Engineering an antibody Fv against the protein component of ribonuclease P

The target was the ribonuclease P protein component from Bacillota: MIVKKKFRLKKDQDFKQVIAANHVQKNRIFVVYSNANEMGYPRVGISVSKKVGSAVTRNRIRRQIRMMVDQIINLEESVDLLIIVRSEYLNGDFEKNSKKLYELIDVPRRIINE

The starting design was an antibody Fv: VH: QVQLQESGPGLVKPSETLSLTCTVSGGSISTPYIYWGWIRQPPGKGLEWIGSIDYDGYAEYNPSLKSRVTISVDTSKNQFSLKMNSMTAADTAVYYCARDIGINPGGRLFWRSIVFAYWGQGTLVTVSS VL: QSALTQPPSVSGAPGQRVAISCTGSSANIGAGNYVHWYQQLPRTAPKLLIYGNSERPSGVPDRFSGSQSGTSASLVITGLQPEDEADYFCQSYDNSREVLVFGTGTKVTVL

Modelled complex:
Amino acid sequence: MIVKKKFRLKKDQDFKQVIAANHVQKNRIFVVYSNANEMGYPRVGISVSKKVGSAVTRNRIRRQIRMMVDQIINLEESVDLLIIVRSEYLNGDFEKNSKKLYELIDVPRRIINE
Amino acid sequence: QVQLQESGPGLVKPSETLSLTCTVSGGSISTPYIYWGWIRQPPGKGLEWIGSIDYDGYAEYNPSLKSRVTISVDTSKNQFSLKMNSMTAADTAVYYCARDIGINPGGRLFWRSIVFAYWGQGTLVTVSS
Amino acid sequence: QSALTQPPSVSGAPGQRVAISCTGSSANIGAGNYVHWYQQLPRTAPKLLIYGNSERPSGVPDRFSGSQSGTSASLVITGLQPEDEADYFCQSYDNSREVLVFGTGTKVTVL
């Protein structure tokens, strides 16, 4: 379950390293940075812009994102993910936002016309 | 089987705007995980990525062209389009529309890349006075 | 100017092996970004030949193979045939320029 502390990307230095690797994908709702790690398990960081709302609202959004990620992440993948939430998030519901996150972080190897 | 076809004028005057449309058949432009691209090739030269768009209308552009390029999608017509302002002789090229293969080598997003598996026939656009 | 450099031309006799290099940098291939290859027959659109460094789409003969090492990639054609006479382009993503980039192109001539 991705909510466990070992699966969180917590330190500012770790955020900077993932950003510096510059493996990034974007859509209207999210910016996702990724980088390989050596841990044997994923670490997920979530950044919500202060433009999105109050601290209470931003914490609610972080919980929602962790629920979305928990449904799709492979616990044996050695990857650091930084998910940046854009203000467009407020214009969607959980289902729409979850679909848009999946489109950035869960692209199957063979999904179309195979 | 997915097929793409470019349509639009073959001749554009200098300083005018190019407008091209790509019509998609044998598949849906509304498909998740898929990016739709415009690529051009000056005669006898290499390929240059212009930009790409998803079904939701989110576009990314070649930074060298971004100031004068707009890509749009019309899911109801199963089409996507290119507008390029301020055309010059240097923009004379064959313009292709193309579709992403729709998979990520390695199975996850980590090094996601666009891979153009389906191409239109291309349309020559000449910029001449 | 392309961030991916290819030799302008290579040639070989039928049945021979030719190799086409695609030289990048730490900002693209060296950053772990995949390399894809396209074949362009005269007066036709490009056709996907290799993706994800070494994967062949359905319908591409196994005499075409791709590999990647360090900041470079290679396309190898074994058993060269007359229909392989074409232009070949590599493609990757350049992180520093934030651009999808094609290589400079290689003309393969069959003698």

Residues are numbered sequentially along each chain, not by an antibody scheme. Binder residues carry the prefix VH or VL, and all others belong to the target. All structures and shifts in binding were computed, and none was checked by measurement.

In the starting model, VH CDR-H1 and CDR-H2 faced the target helix bearing K100 and E103, along with the neighboring K26 to R28 segment. CDR-H3 reached from the loop at V107 to R110 across to the strand residues S34, V79 and L81, while VL met N22 and H23. Each design was made from the best one so far, called the baseline, and compared with it.

Design 1. VH Y58S removed a CDR-H2 ring that lay against target K26, N27 and R28. With this change, binding was predicted to weaken greatly, and the baseline stood. The variant could not be placed reliably on the target. Serine was probably too small to cover the surface that tyrosine had occupied.

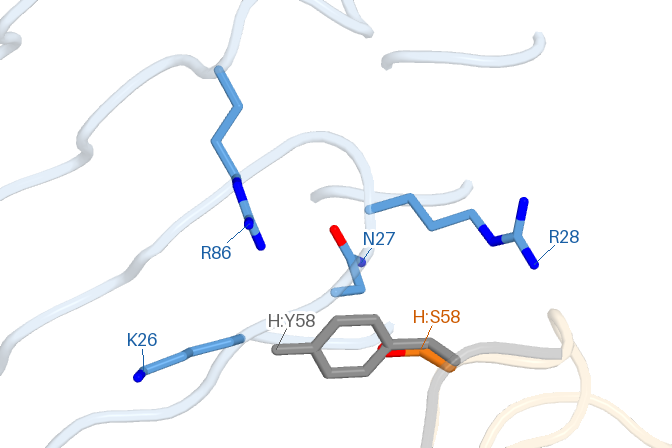
VH Y58S is overlaid on the baseline pose, with the old side chain gray, the new one orange, and target K26, N27, R28 and R86 blue. Each close-up shows one of several predicted models, with close polar atoms joined by dashes; the description keeps to bonds found in a majority of the models.

Design 2. VL E98Q neutralized a CDR-L3 glutamate that had no consistent contact with the target. The variant's predicted affinity increased, and it became the baseline. Glutamine only grazed target N22 and V24, so the gain may have come from removing a charge that was costly to desolvate at the interface.

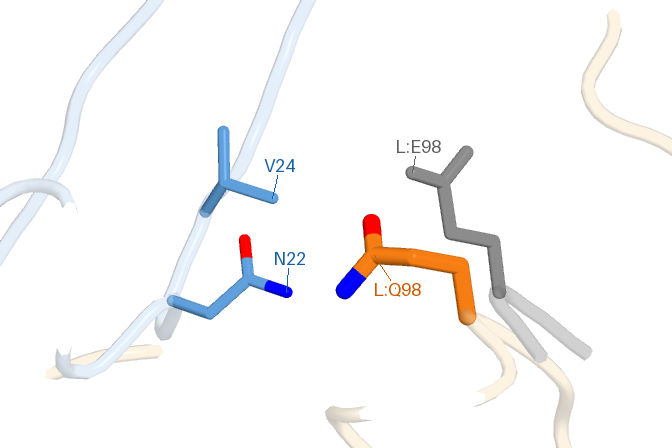
VL E98Q is shown with target N22 and V24.

Design 3. VH G102V added a branched side chain where CDR-H3 brushed target P108, R110 and I112. The computed effect was unfavorable, and the change was dropped. Valine made only glancing contacts, VH I103 left R110, and VH N104 exchanged a hydrogen bond to the P108 backbone for one to that of V107. In this setting, the rearrangement apparently cost more than it returned.

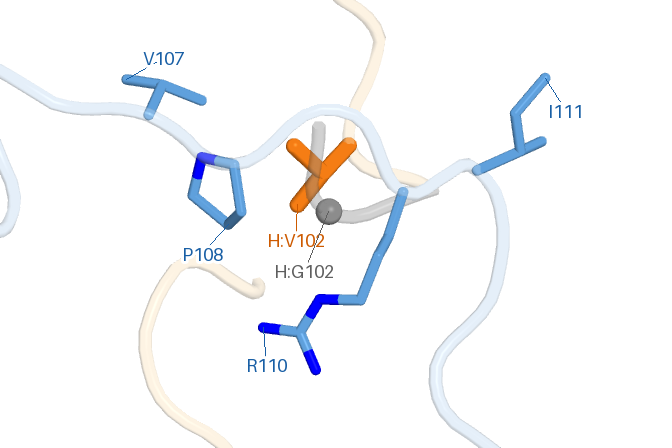
VH G102V is shown with target V107, P108, R110 and I111.

Design 4. VL N95Y replaced a CDR-L3 asparagine that hydrogen-bonded to the backbone of target A21, rested on N22 and bonded to it through its own backbone. Compared with the baseline, the change was predicted to reduce affinity sharply and was not kept. No dependable pose emerged. The ring may have been too bulky for this close polar contact.

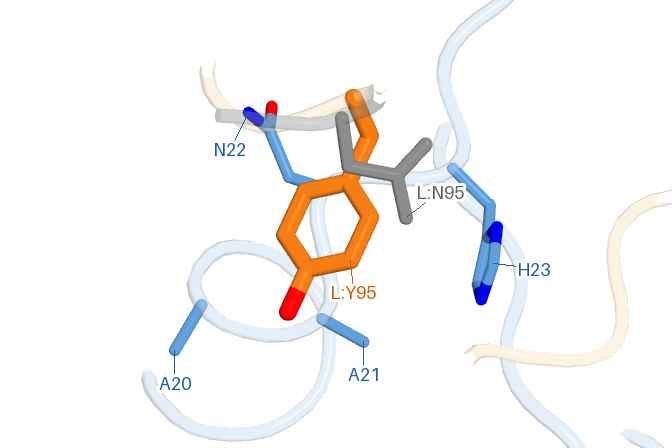
VL N95Y is overlaid on the baseline pose beside target A20 to H23.

Design 5. VH Y55F removed a CDR-H2 hydroxyl from a residue that lay on target E103 and hydrogen-bonded to it, while VH G102A added a methyl group near P108, R110 and I112. The pair was a large predicted loss for binding and was discarded. With the pose uncertain, the lost bond could not be separated from a possible disturbance of CDR-H3.

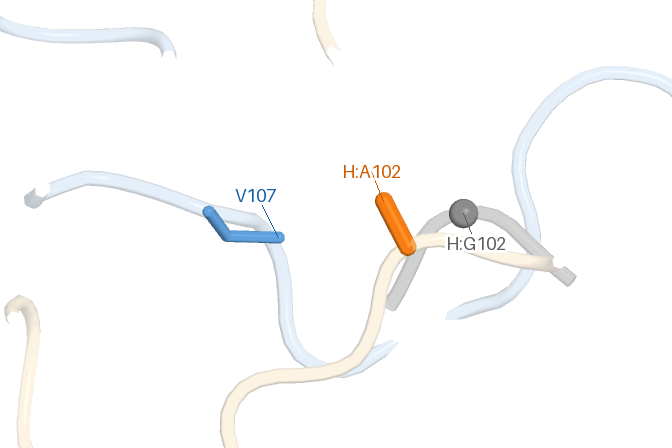
VH G102A is overlaid on the baseline pose near target V107.

Design 6. VL N95A shortened the asparagine that engaged target A21 and N22. Its modelled affinity trailed that of the baseline, so asparagine stayed. Alanine retained the packing and backbone hydrogen bond at N22 but lost the bond to A21, and several VH contacts shifted. Together with design 4, this suggested that the amide itself mattered, beyond simply fitting the space.

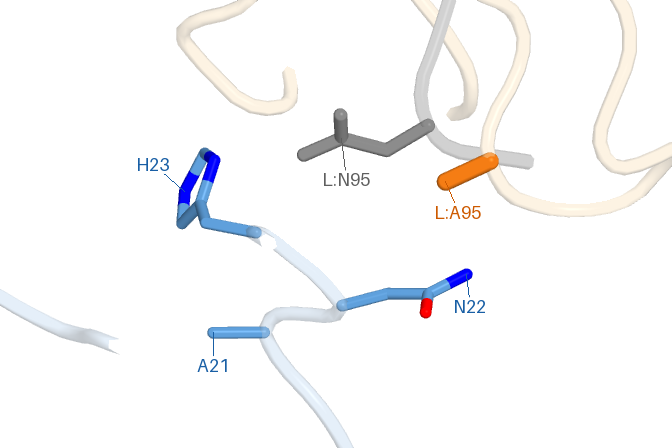
VL N95A is shown with target A21, N22 and H23.

Design 7. VH R108K and VH R112Y altered two CDR-H3 arginines, the first without a lasting target partner and the second lying against Q25 and V107. When both were applied, binding was expected to weaken severely, and neither was kept. No reliable complex was obtained. VH R112Y was the likelier cause, given its place in the interface, but it was not tested alone.

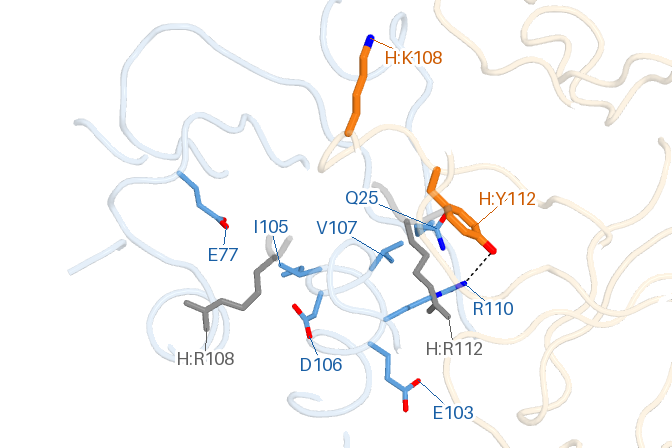
VH R112Y and VH R108K are shown with target residues including Q25, E77 and V107.

Design 8. VH Y55A removed the ring and hydrogen bond at target E103, and VL N33A removed a CDR-L1 amide bonded to H23. The variant's predicted affinity fell steeply, leaving the baseline in place. Its position on the target was unresolved. Giving up polar contacts on both chains without replacement may have been too costly, although the share of each was unknown.

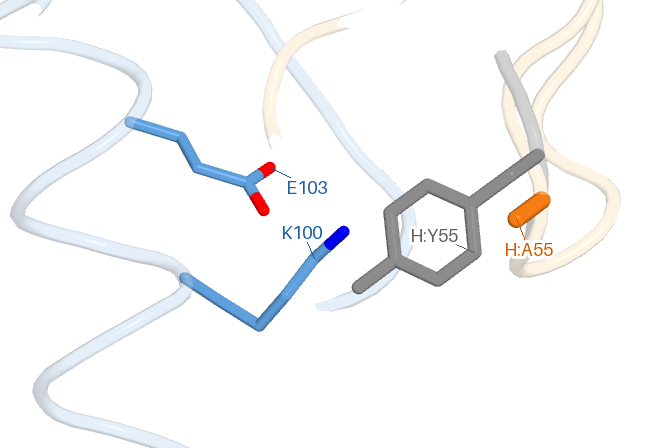
VH Y55A is shown with target K100 and E103.

Design 9. VH Y58R replaced the tyrosine that covered target K26 to R28 and, in this baseline, hydrogen-bonded to R86. VH I101L reshaped a CDR-H3 residue resting on I111. The combination was computed to be highly unfavorable and was rejected. It gave no trustworthy pose. Arginine may have been repelled by K26, R28 and R86, but the leucine could also have contributed.

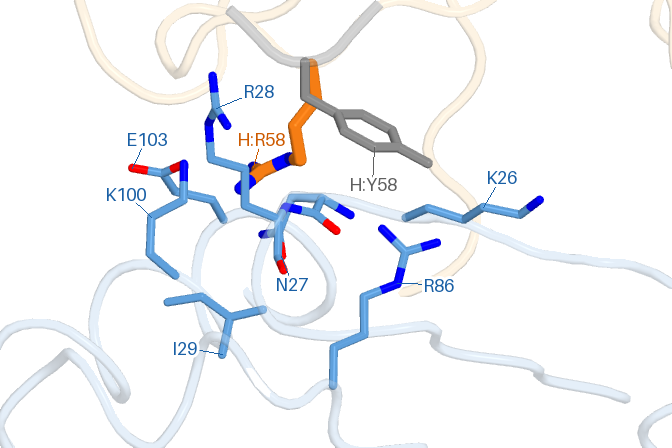
VH Y58R is overlaid on the baseline pose among target residues including K26, R28 and R86.

Design 10. VL Y93K replaced a CDR-L3 tyrosine that made no stable target contact. Relative to the baseline, it was predicted to enhance affinity and was carried forward. Lysine hydrogen-bonded to the backbone of target V24, and VL Q98 settled against the same residue. The flexible amine-bearing chain probably reached a carbonyl that the rigid ring could not.

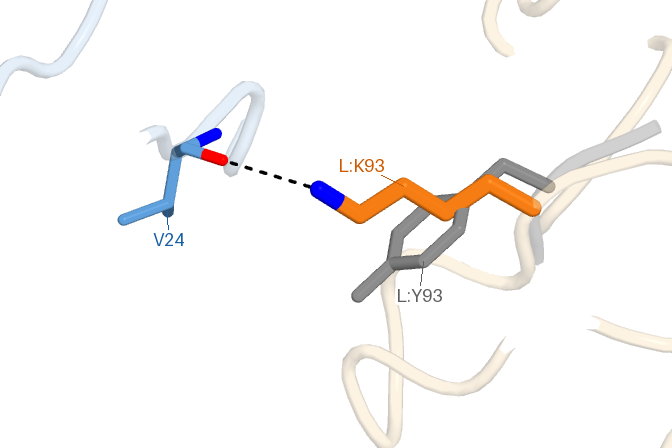
VL Y93K is shown with target V24.

Design 11. VH G102V was applied to the new baseline, whose glycine skimmed target V107, P108, R110 and I112. It was roughly binding-neutral in the prediction and was not adopted. Valine packed against I112, but VH I103 lost R109 and VH L109 lost I105. These effects seemingly cancelled, and the contrast with design 3 suggested that the cost of valine depended on its background.

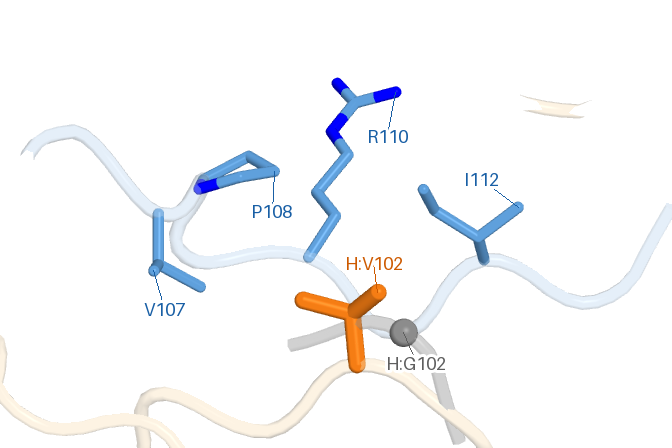
VH G102V is shown with target V107, P108, R110 and I112.

Design 12. VH Y58I put an aliphatic side chain in place of the ring that spanned target K26 to R28 and bonded to R86. Its predicted affinity fell far short of the baseline's, and tyrosine was retained. Isoleucine touched only R28, and the hydrogen bonds from VH G57 to R28 and VL K93 to V24 disappeared. Hydrophobicity alone apparently could not replace a broad ring tipped with a hydroxyl.

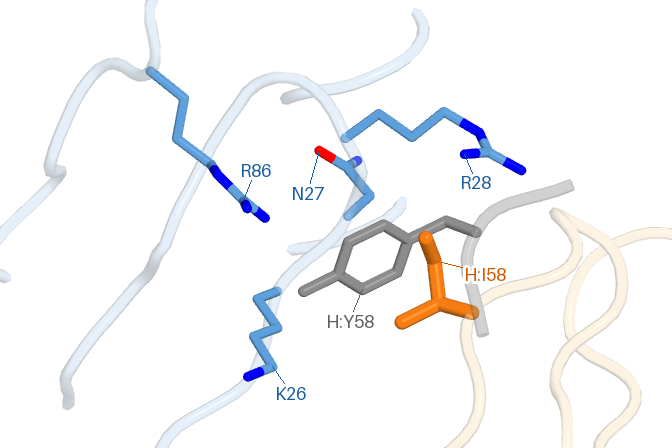
VH Y58I is shown with target K26, N27, R28 and R86.

Design 13. VH F110L trimmed a CDR-H3 residue that lay against target S34. With leucine, binding was expected to persist about unchanged, and the baseline was kept. The new side chain rested on V79 instead, suggesting that this strand surface could accept either nonpolar shape.

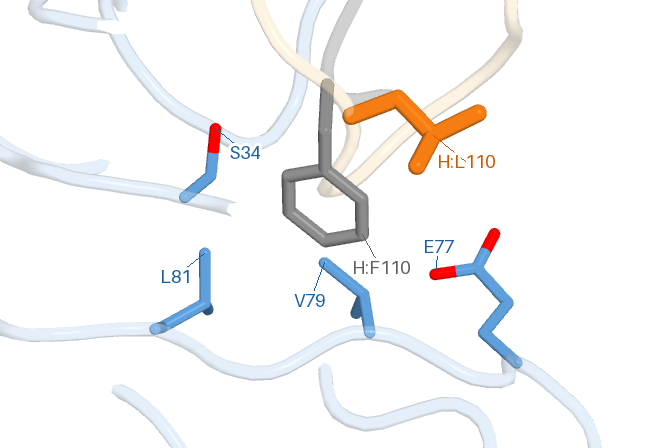
VH F110L is shown with target S34, E77, V79 and L81.

Design 14. VH G107M added a long side chain where CDR-H3 lightly met target R109. The variant's computed affinity was essentially maintained, and the change was set aside. Methionine bonded to R109 through its backbone, and VH F110 gained I105, but VH L109 lost I105 and VH I34 lost I112. Packing appeared to be redistributed without net benefit.

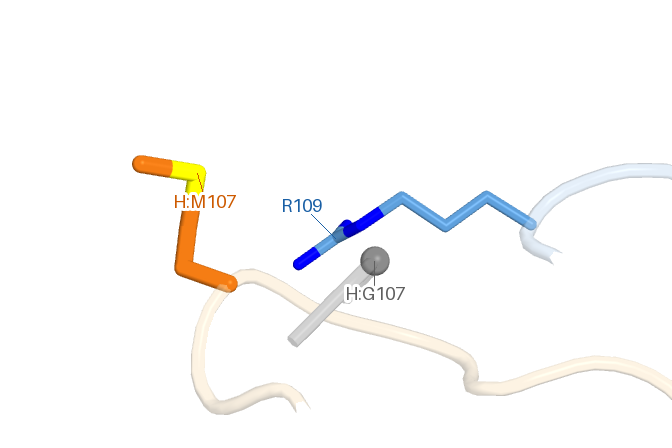
VH G107M is shown near target R109, with the baseline binder overlaid on the new pose.

Design 15. VH E60F replaced a CDR-H2 glutamate that scarcely reached target K26. It had no clear predicted effect and was not retained. Phenylalanine lay against K26, perhaps merely substituting packing for a weak charge attraction.

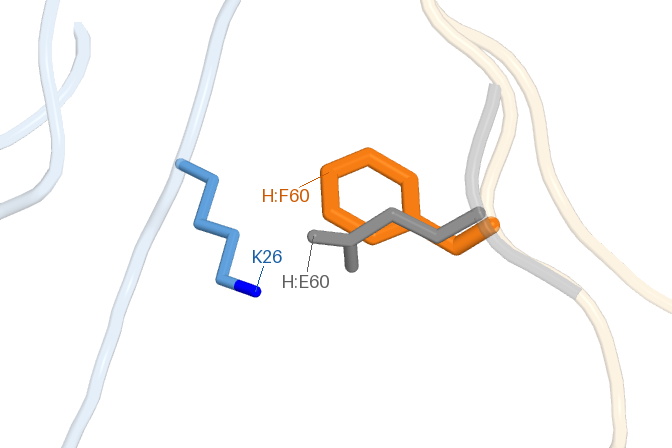
VH E60F is shown with target K26.

Design 16. VH P32R replaced a CDR-H1 proline resting on target E103, and VH Y55D replaced the tyrosine hydrogen-bonded to that residue. The predicted affinity of the pair exceeded that of the baseline, and both were kept. Arginine found no steady partner, whereas aspartate formed a salt bridge with K100 despite the nearby like charge of E103. VH D56 gained a salt bridge with K96, and VH L109 engaged S34 and A36, although some packing at V107, R109 and I112 was lost. Charge pairing with the lysines plausibly supplied what phenylalanine and alanine at VH position 55 could not, but neither change was isolated.

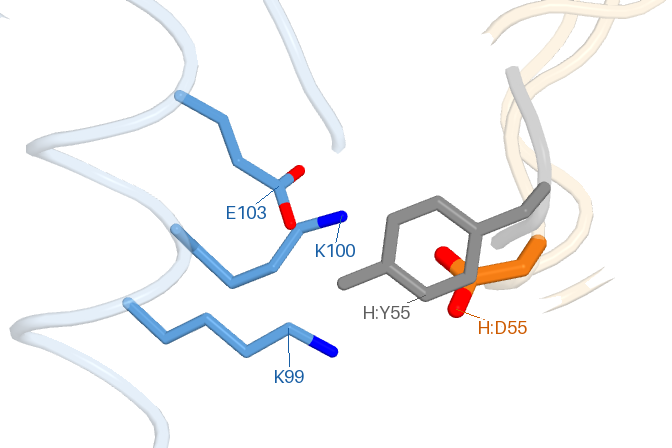
VH Y55D is shown with target K99, K100 and E103.

Design 16 was the best overall and was predicted to bind far better than the starting Fv. It carried VH P32R, VH Y55D, VL Y93K and VL E98Q: VH: QVQLQESGPGLVKPSETLSLTCTVSGGSISTRYIYWGWIRQPPGKGLEWIGSIDDDGYAEYNPSLKSRVTISVDTSKNQFSLKMNSMTAADTAVYYCARDIGINPGGRLFWRSIVFAYWGQGTLVTVSS VL: QSALTQPPSVSGAPGQRVAISCTGSSANIGAGNYVHWYQQLPRTAPKLLIYGNSERPSGVPDRFSGSQSGTSASLVITGLQPEDEADYFCQSKDNSRQVLVFGTGTKVTVL

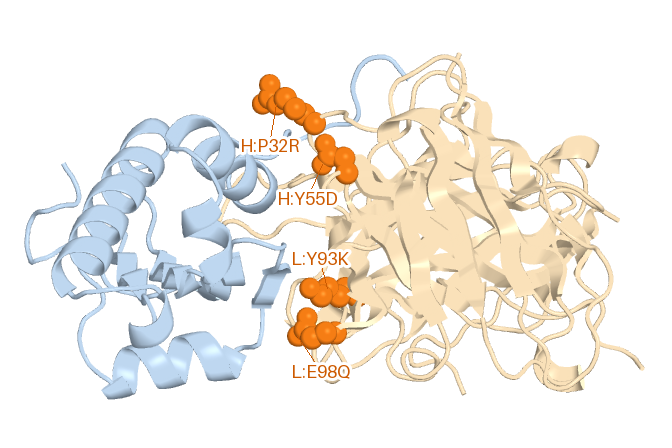
The whole final complex is shown with the target pale blue, the binder pale orange and the changed side chains as orange spheres.

The predictions favored an acidic CDR-H2, with VH D54, VH D55 and VH D56 facing target K100 and the last also reaching K96. Beside them, they strongly favored tyrosine at VH position 58, covering K26 to R28 and bonding to R86. Along target A21 to V24, they preferred hydrogen-bonding side chains: lysine at VL position 93, asparagine at VL position 95 and neutral glutamine at VL position 98.

CDR-H3 supplied much of the modelled packing, with VH F110 on the patch around V79 and L81, where leucine also served, VH W111 on H23 and N35, and VH R112 on Q25 and V107. From CDR-H1, VH Y33 covered E103 and D106 to P108. Neither VH Y33 nor VH W111 was varied.

The predictions argued against small or aliphatic replacements for VH Y58, and against enlarging or truncating VL N95. Paired changes also gave reason for caution over a positive charge at VH position 58, replacement of VH R112 or VL N33, and a nonpolar residue at VH position 55. Extra nonpolar bulk at VH positions 60, 102 and 107 brought no predicted gain.